# Nanobody substitutions against an Algoriphagus PRC-barrel protein

The nanobody covers a patch of loops, helices and a short strand, mostly in the C-terminal half of the target, a PRC-barrel domain-containing protein from Algoriphagus. All structures and binding effects described here are computed, not measured.

Target sequence: MNTDYHFPISSSTTCHCTIKTARDEKVGKIKDLMIDTETGEVVYAVLAIDEGFLNMGTKLLALPWQAFHFHTQQHDVIIVNVDKEKLEKAPGFDEDNWPSGPQHEFIDDIHTYYGFERRLIKA

Starting nanobody: QVQLQESGGGLVQAGGSLRLSCAASGSTFDIKTAGWYRQAPGKQREFVAISSNFYILYAGSVKGRFTISRDNAKNTVYLQMNSLEPEDTAVYYCNVRQDGDKYWGQGTQVTVSA

Structure prediction before any mutation:
């Protein structure tokens, strides 16, 4: 009945995909995947925004992995299920100012913004 | 208990600047994470900026124009707002986090005229 889209993909392939909104608007590309060192799960992706997509100079956004969905027919496209207005207001950072340290509070902030449940990182 | 007092809001013409301050009072403590949010009439509160010892985040709409900073010796958080636009008109709220608790100020009005 259900076709399941669970499949392995390399991080290199993921970062070469074109990121689009559900409205087919080109957003940019995933620059990096942030992986939980204990579980091996992707906690969030760093999205590099193409010049001209947003009006402001925010270049990097951190989004929970749950916000991304692979396109079922276009194998080089990943859909970010966040509209343009929400991305314009989203928390972002510069190339030379990446989050550091344990990042628990940072991860909570980005998950809260996008409306996803926080995953437990440390016990 | 932490009490927050925002100041620095007001009326300014487009292209102008304002500096918001948020002074925390109560027992001595280090501000771990502080931020600014804003709410325009009829809209949901939206994120503006957050500063912690480990990261600084800005909403894309204010990046390059607004700068968050902290002076932990004074328990004060600042928001320097440059190149203001009418769309920045809102009540600005300070938020401070300490020991798992979140504290909010009462807000300061910023009005940007064309």
């Amino acid at each position: 009945m259900n076709t399941d889209y669970h499949f392995p993909i390399s991080s290199s392939t993921t970062c070469h995909c074109t990121i689009k909104t559900a409205r087919d608007e080109k957003v940019g590309k995933i620059k990096d995947l942030m992986i939980d060192t204990e579980t091996g799960e992707v906690v969030y992706a760093v999205l590099a925004i193409d010049e001209g997509f947003l009006n402001m100079g925010t270049k990097l956004l951190a989004l929970p992995w749950q916000a991304f969905h692979f396109h079922t027919q276009q194998h080089d496209v990943i859909i970010v299920n966040v509209d343009k207005e929400k991305l314009e207001k989203a928390p972002g950072f510069d190339e030379d100012n990446w989050p550091s340290g344990p990042q628990h509070e940072f991860i909570d902030d980005i998950h809260t913004y996008y409306g996803f449940e926080r995953r437990l990182i440390k016990a | 208990q932490v009490q927050l007092q925002e100041s620095g809001g007001g009326l300014v013409q487009a292209g102008g600047s304002l500096r918001l301050s948020c002074a925390a009072s109560g027992s001595t403590f280090d501000i771990k994470t502080a931020g600014w949010y804003r709410q325009a009439p009829g809209k949901q509160r939206e994120f503006v900026a957050i500063s912690s010892n480990f990261y600084i985040l800005y909403a894309g709409s204010v990046k390059g124009r607004f700068t968050i900073s902290r002076d932990n010796a004074k328990n004060t958080v600042y928001l320097q707002m440059n190149s203001l636009e009418p769309e920045d008109t809102a009540v600005y709220y300070c938020n401070v986090r300490q020991d798992g608790d979140k504290y909010w100020g009462q807000g300061t009005q910023v009005t940007v005229s064309a």

Residues are numbered sequentially along each chain, without an antibody numbering scheme. Every substitution is in the nanobody, and each mutant is made from and compared with the baseline, the best design so far. The first baseline is the starting nanobody, whose placement on the target is uncertain.

1. Ile56 to Thr and Leu57 to Ile, both in CDR2, together underperform in silico. One adds polarity and the other moves a branch closer to the backbone. Neither mutant nor baseline docks reliably, so contacts cannot explain the difference.

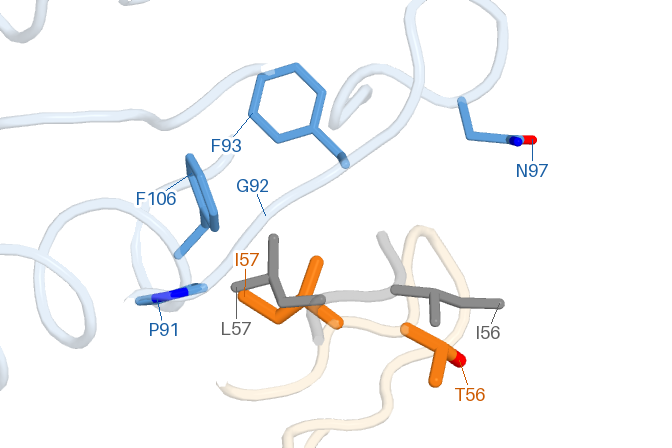
Ile56 to Thr and Leu57 to Ile near target Pro91, Gly92, Phe93 and Phe106, with old side chains gray, new ones orange and target residues blue. Only one of the repeated predictions is pictured each time, with dashes for its possible hydrogen bonds; some don't hold up in repeat predictions, and the text doesn't count them.

2. With Phe54 to Tyr in CDR2 and Arg97 to Asn in CDR3, predicted affinity decreases. The mutant gains a hydroxyl and loses a positive charge, but its placement remains too uncertain to say which matters.

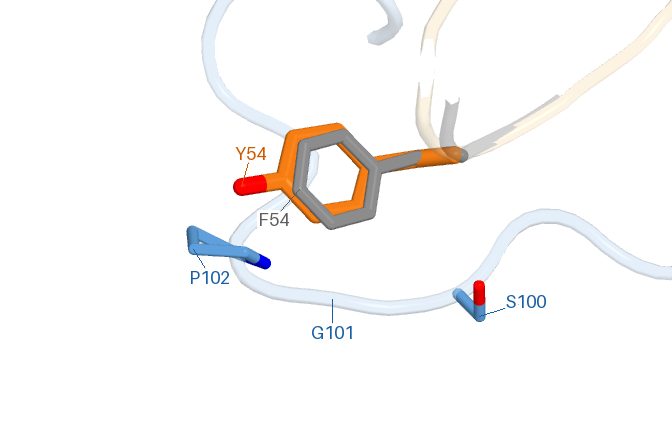
Phe54 to Tyr beside target Ser100, Gly101 and Pro102.

3. Combining Ile50 to Trp with Ile56 to Arg is expected to hurt. Both put larger side chains into CDR2. There is still no dependable model of the complex from which to draw a reason.

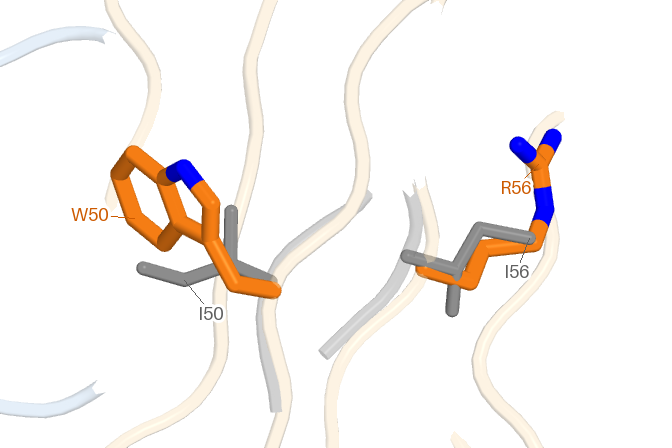
Ile50 to Trp and Ile56 to Arg, with the old binder overlaid on the new pose and no target residue near enough to show.

4. Tyr58 to Arg, in CDR2, outperforms the baseline in silico by a wide margin. The nanobody now takes a defined position, with a backbone-to-backbone hydrogen bond from Arg58 to Gly92 in the target's strand. That bond does not itself require arginine, so the benefit may come from placing a flexible, positive side chain near the target's acidic Asp94. This mutant becomes the baseline.

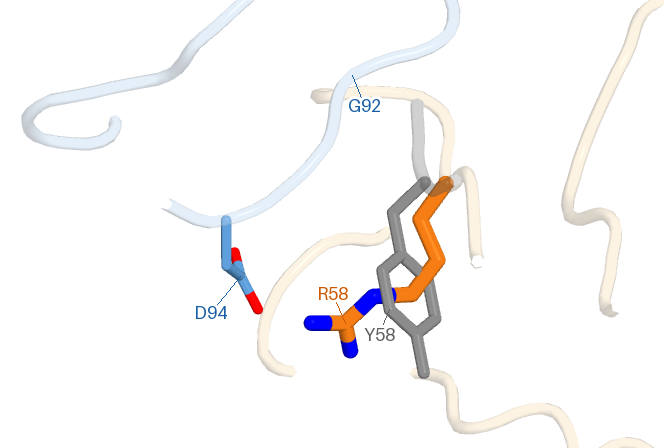
Tyr58 to Arg beside target Gly92 and Asp94.

5. Tyr55 to Leu, also in CDR2, causes a large decrease in predicted affinity. In the baseline, Tyr55 rests against target Pro99 and Phe106 and hydrogen-bonds to target Asp109. With leucine, the nanobody no longer docks reliably. A flat aromatic ring probably fits this proline and phenylalanine surface better than a shorter, branched side chain does.

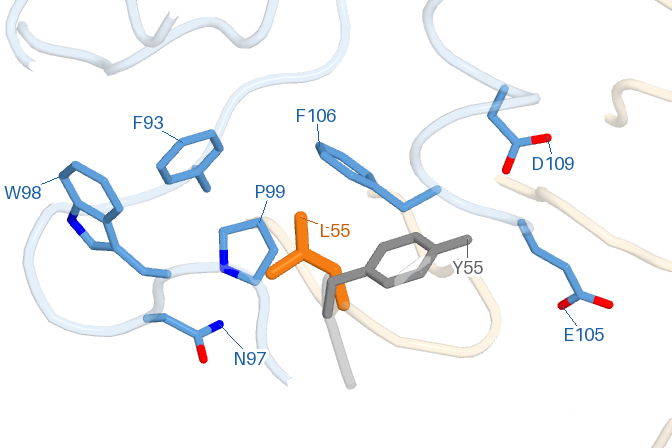
Tyr55 to Leu among target residues including Pro99, Phe106 and Asp109.

6. Thr33 to Leu in CDR1 and Asp99 to Gly in CDR3 are together expected to hurt badly. Baseline Thr33 touches and hydrogen-bonds to target Glu105, whereas the nanobody's Asp99 has no consistent partner. The mutant's placement is uncertain. Replacing a hydroxyl with hydrocarbon beside a carboxylate is a plausible cause, though glycine could also loosen CDR3.

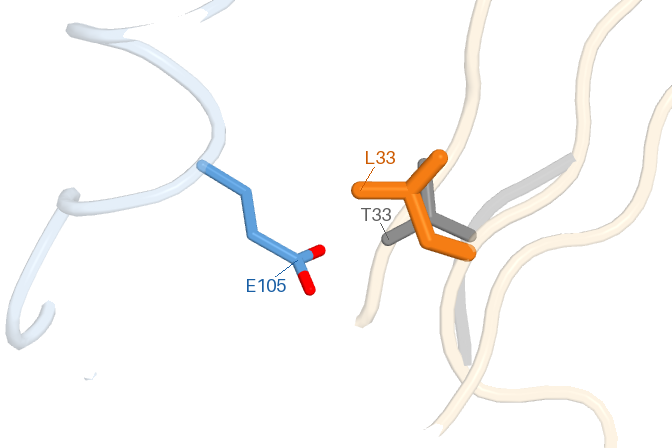
Thr33 to Leu beside target Glu105.

7. The mutant with Tyr55 to Leu and Asp99 to Ala underperforms severely in silico. It again lacks the ring that meets target Pro99 and Phe106, and its binding mode is undefined. Leu55 alone is enough for such a result in mutant 5, and removing the charge from CDR3 does not rescue it.

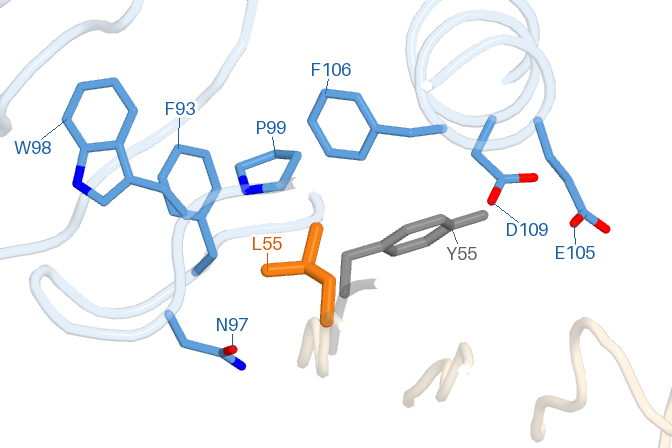
Tyr55 to Leu, overlaid on the earlier pose, near target Pro99, Phe106 and Asp109.

8. Predicted affinity falls steeply with Tyr55 to Phe and Arg58 to Ile, and no reliable complex emerges. Phenylalanine keeps the ring but lacks the hydroxyl that bonds to target Asp109. Isoleucine puts an uncharged, branched side chain on the residue that pairs with target Gly92. Mutant 4 makes position 58 a likely contributor, but the two effects are not separated.

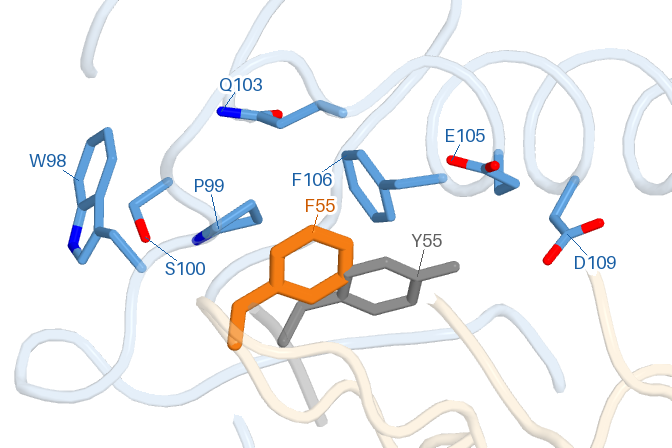
Tyr55 to Phe near target Pro99, Glu105, Phe106 and Asp109.

9. Tyr55 to Phe paired with Arg97 to Leu is expected to hurt greatly. Baseline Arg97 lies against target Glu105 and forms salt bridges with it and with target Asp109. Leucine cannot complement these acids, and Phe55 offers no hydrogen bond either. Losing both polar partners of this helix may be why the docking becomes uncertain.

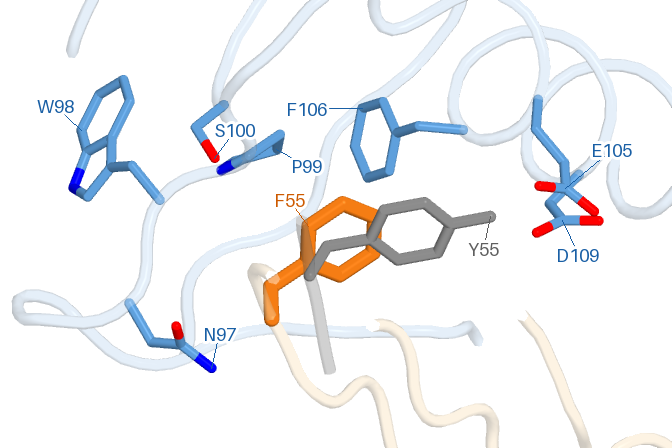
Tyr55 to Phe, overlaid on the earlier pose, near target Pro99, Phe106 and Asp109.

10. Arg58 to Tyr with Asp99 to Arg falls far below the baseline in silico. The defined pose is gone, and with it the evidence for a backbone bond to target Gly92. This resembles the starting nanobody, which also has Tyr58. An arginine added in CDR3 does not appear to compensate, though its own effect is unknown.

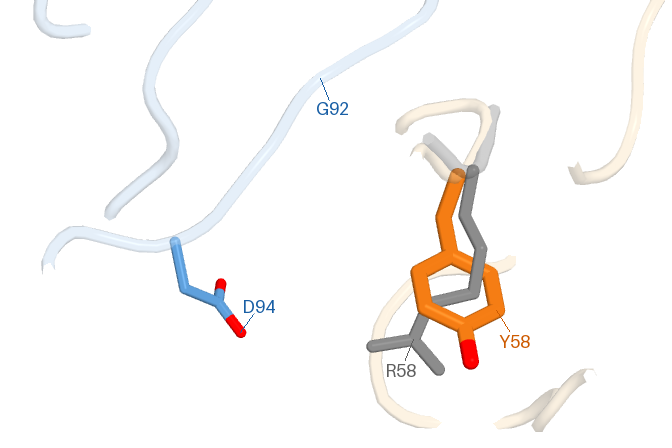
Arg58 to Tyr beside target Gly92 and Asp94.

11. With Lys32 to Arg in CDR1 and Ala59 to Ser in CDR2, predicted affinity increases. Ala59 only touches target Lys89, whereas Ser59 hydrogen-bonds to its backbone. Position 32 has no consistent contact before or after. Target Glu105 also gains packing from the nanobody's Tyr55 and loses it from Thr33. The serine hydroxyl is the most visible explanation, but it is not tested alone. Both substitutions enter the baseline.

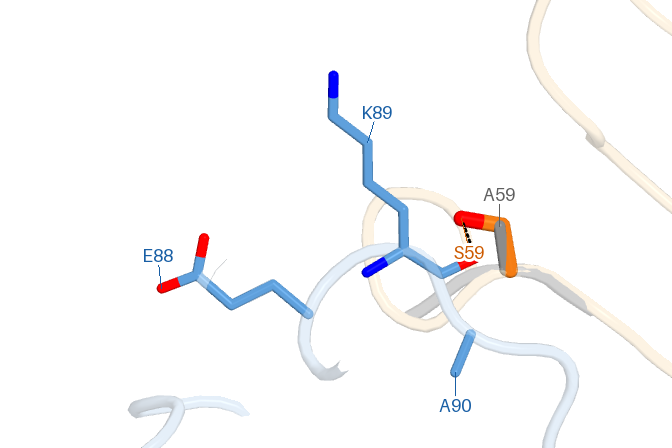
Ala59 to Ser beside target Glu88, Lys89 and Ala90.

12. Ile50 to Met and Leu57 to Arg, both in CDR2, bring a large drop in predicted affinity. Baseline Ile50 touches target Asp109, and Leu57 nestles against target Pro91, Gly92, Phe93 and Phe106. The mutant has no dependable placement. Burying a charge in that nonpolar patch is probably costly, although methionine may contribute too.

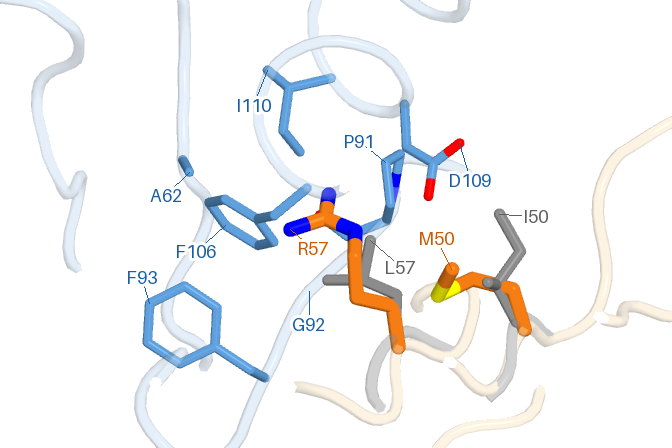
Ile50 to Met and Leu57 to Arg, overlaid on the earlier pose, near target Pro91, Phe93, Phe106 and Asp109.

13. Ile50 to Pro together with Tyr55 to Leu underperforms heavily in silico. Both side chains that are replaced meet target Asp109, and Tyr55 also covers target Pro99, Glu105 and Phe106. The mutant does not dock reliably. Proline may distort the backbone at the start of CDR2, but Leu55 could account for the result by itself.

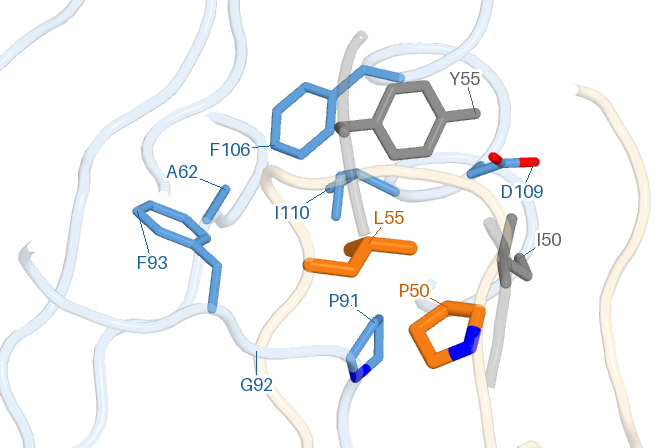
Ile50 to Pro and Tyr55 to Leu, overlaid on the earlier pose, near target Phe93, Phe106 and Asp109.

14. Leu57 to Tyr plus Arg97 to Asn is expected to hurt substantially, and the binding mode becomes uncertain. Tyrosine may be too bulky for the space leucine fills between target Pro91, Phe93 and Phe106. Asparagine is short and neutral, so it cannot keep the salt bridge from Arg97 to target Asp109. Either change could be responsible.

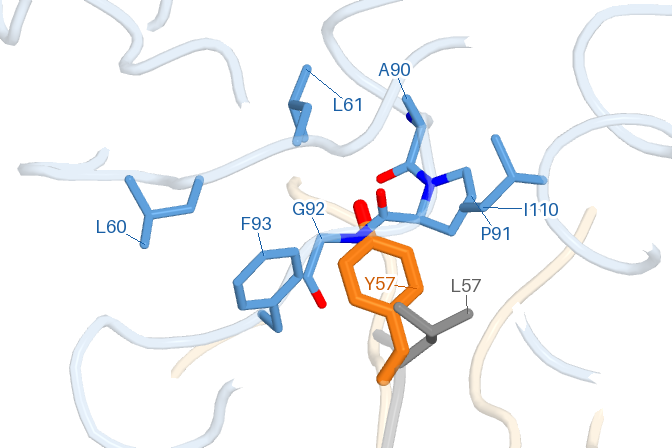
Leu57 to Tyr, overlaid on the earlier pose, near target Pro91, Gly92, Phe93 and Ile110.

15. Predicted affinity decreases sharply for Tyr55 to Arg with Ser59 to Arg. The mutant gives up the ring against target Pro99 and Phe106 and the small hydroxyl that reaches the backbone of target Lys89. It has no reliable placement. Despite the nearby acids, position 55 seems to need a ring more than a charge, and Arg59 might also crowd or repel the target's lysine.

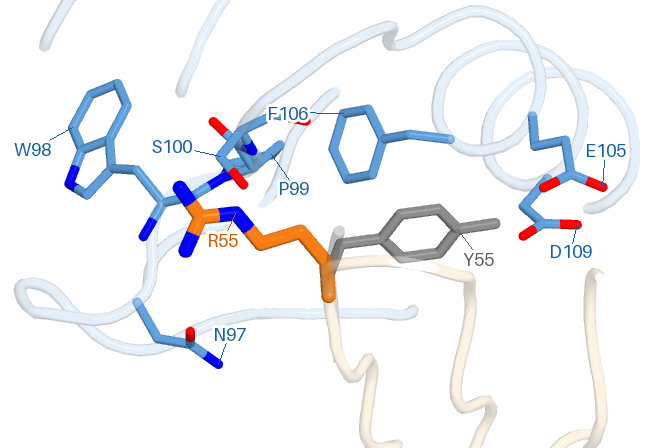
Tyr55 to Arg, overlaid on the earlier pose, near target Pro99, Glu105, Phe106 and Asp109.

16. Phe29 to Ser in CDR1 and Asp101 to Gly in CDR3 together outperform the baseline in silico. Neither position contacts the target consistently, before or after. However, the nanobody's Arg32 gains a salt bridge with target Glu105, and its Arg97 now rests against that same residue. The effect is presumably indirect, perhaps through loop adjustment or the loss of a negative charge on a binder facing an acidic helix. Both substitutions are kept.

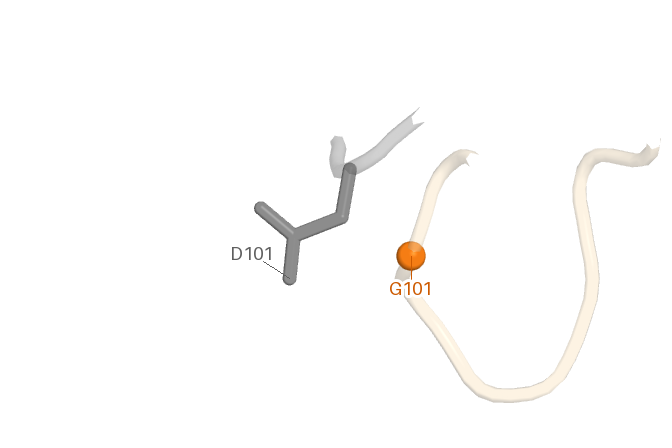
Asp101 to Gly, with no target residue near enough to show.

17. Ile50 to Leu with Tyr55 to Phe leaves predicted affinity about the same. Leu50 only grazes target Asp109. Phe55 stays against target Pro99 and Phe106 but loses the Asp109 hydrogen bond and the Glu105 contact, while the nanobody's Leu57 loses contact with target Gly92. The ring thus appears to matter more than the hydroxyl, at least in this background. That points toward positions 58 and 97 as the main problems in mutants 8 and 9. The baseline is unchanged.

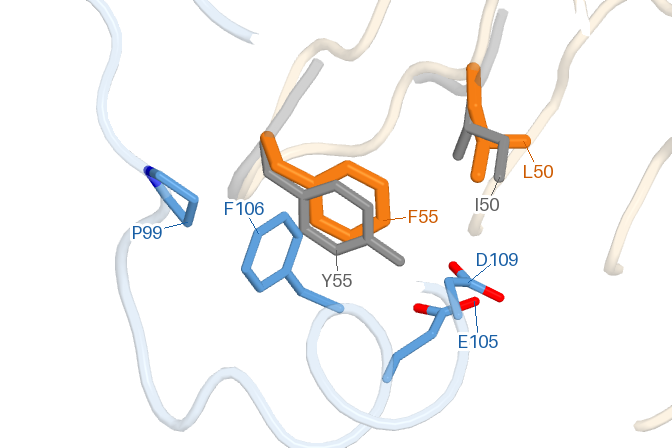
Ile50 to Leu and Tyr55 to Phe near target Pro99, Glu105, Phe106 and Asp109.

The best design overall is mutant 16, which carries Phe29 to Ser, Lys32 to Arg, Tyr58 to Arg, Ala59 to Ser and Asp101 to Gly. It far outperforms the starting nanobody in silico, and its interface is modelled with confidence.

Final nanobody: QVQLQESGGGLVQAGGSLRLSCAASGSTSDIRTAGWYRQAPGKQREFVAISSNFYILRSGSVKGRFTISRDNAKNTVYLQMNSLEPEDTAVYYCNVRQDGGKYWGQGTQVTVSA

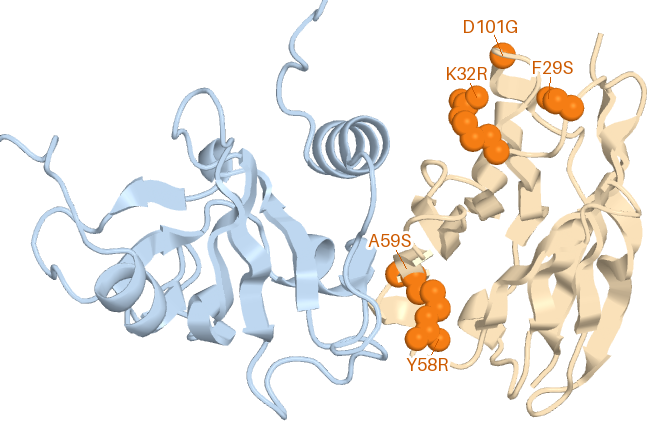
The final complex, with the target pale blue, the binder pale orange and side chains that differ from the start as orange spheres.

The predictions favor an interface centered on CDR2. Nanobody position 55 suits an aromatic ring, tyrosine or phenylalanine, against target Pro99 and Phe106. Position 57 appears to suit a medium-sized nonpolar residue such as leucine against target Pro91, Gly92, Phe93 and Phe106. Arginine at 58 has the clearest support, and in the final model it both pairs with the backbone of target Gly92 and forms a salt bridge with target Asp94.

Around this center, the models favor complementary polar groups. The nanobody's Arg32, Thr33 and Arg97 meet target Glu105, and Arg97 also bridges to target Asp109, beside the nanobody's Ile50. A small hydroxyl at nanobody position 59 reaches the backbone of target Lys89. The nanobody's Phe54 lies along target Ser100 to Pro102, and its framework residues Glu46, Phe47, Gly60 and Ser61 engage target Glu88, Lys89 and Pro91, although none of these is varied alone.

The predictions argue most directly against leucine at nanobody position 55 and tyrosine at 58. On the weaker evidence of paired substitutions, they also disfavor arginine at 55 or 59, charge or extra bulk at 57, and removal of the hydroxyl at 33 or the positive charge at 58 or 97.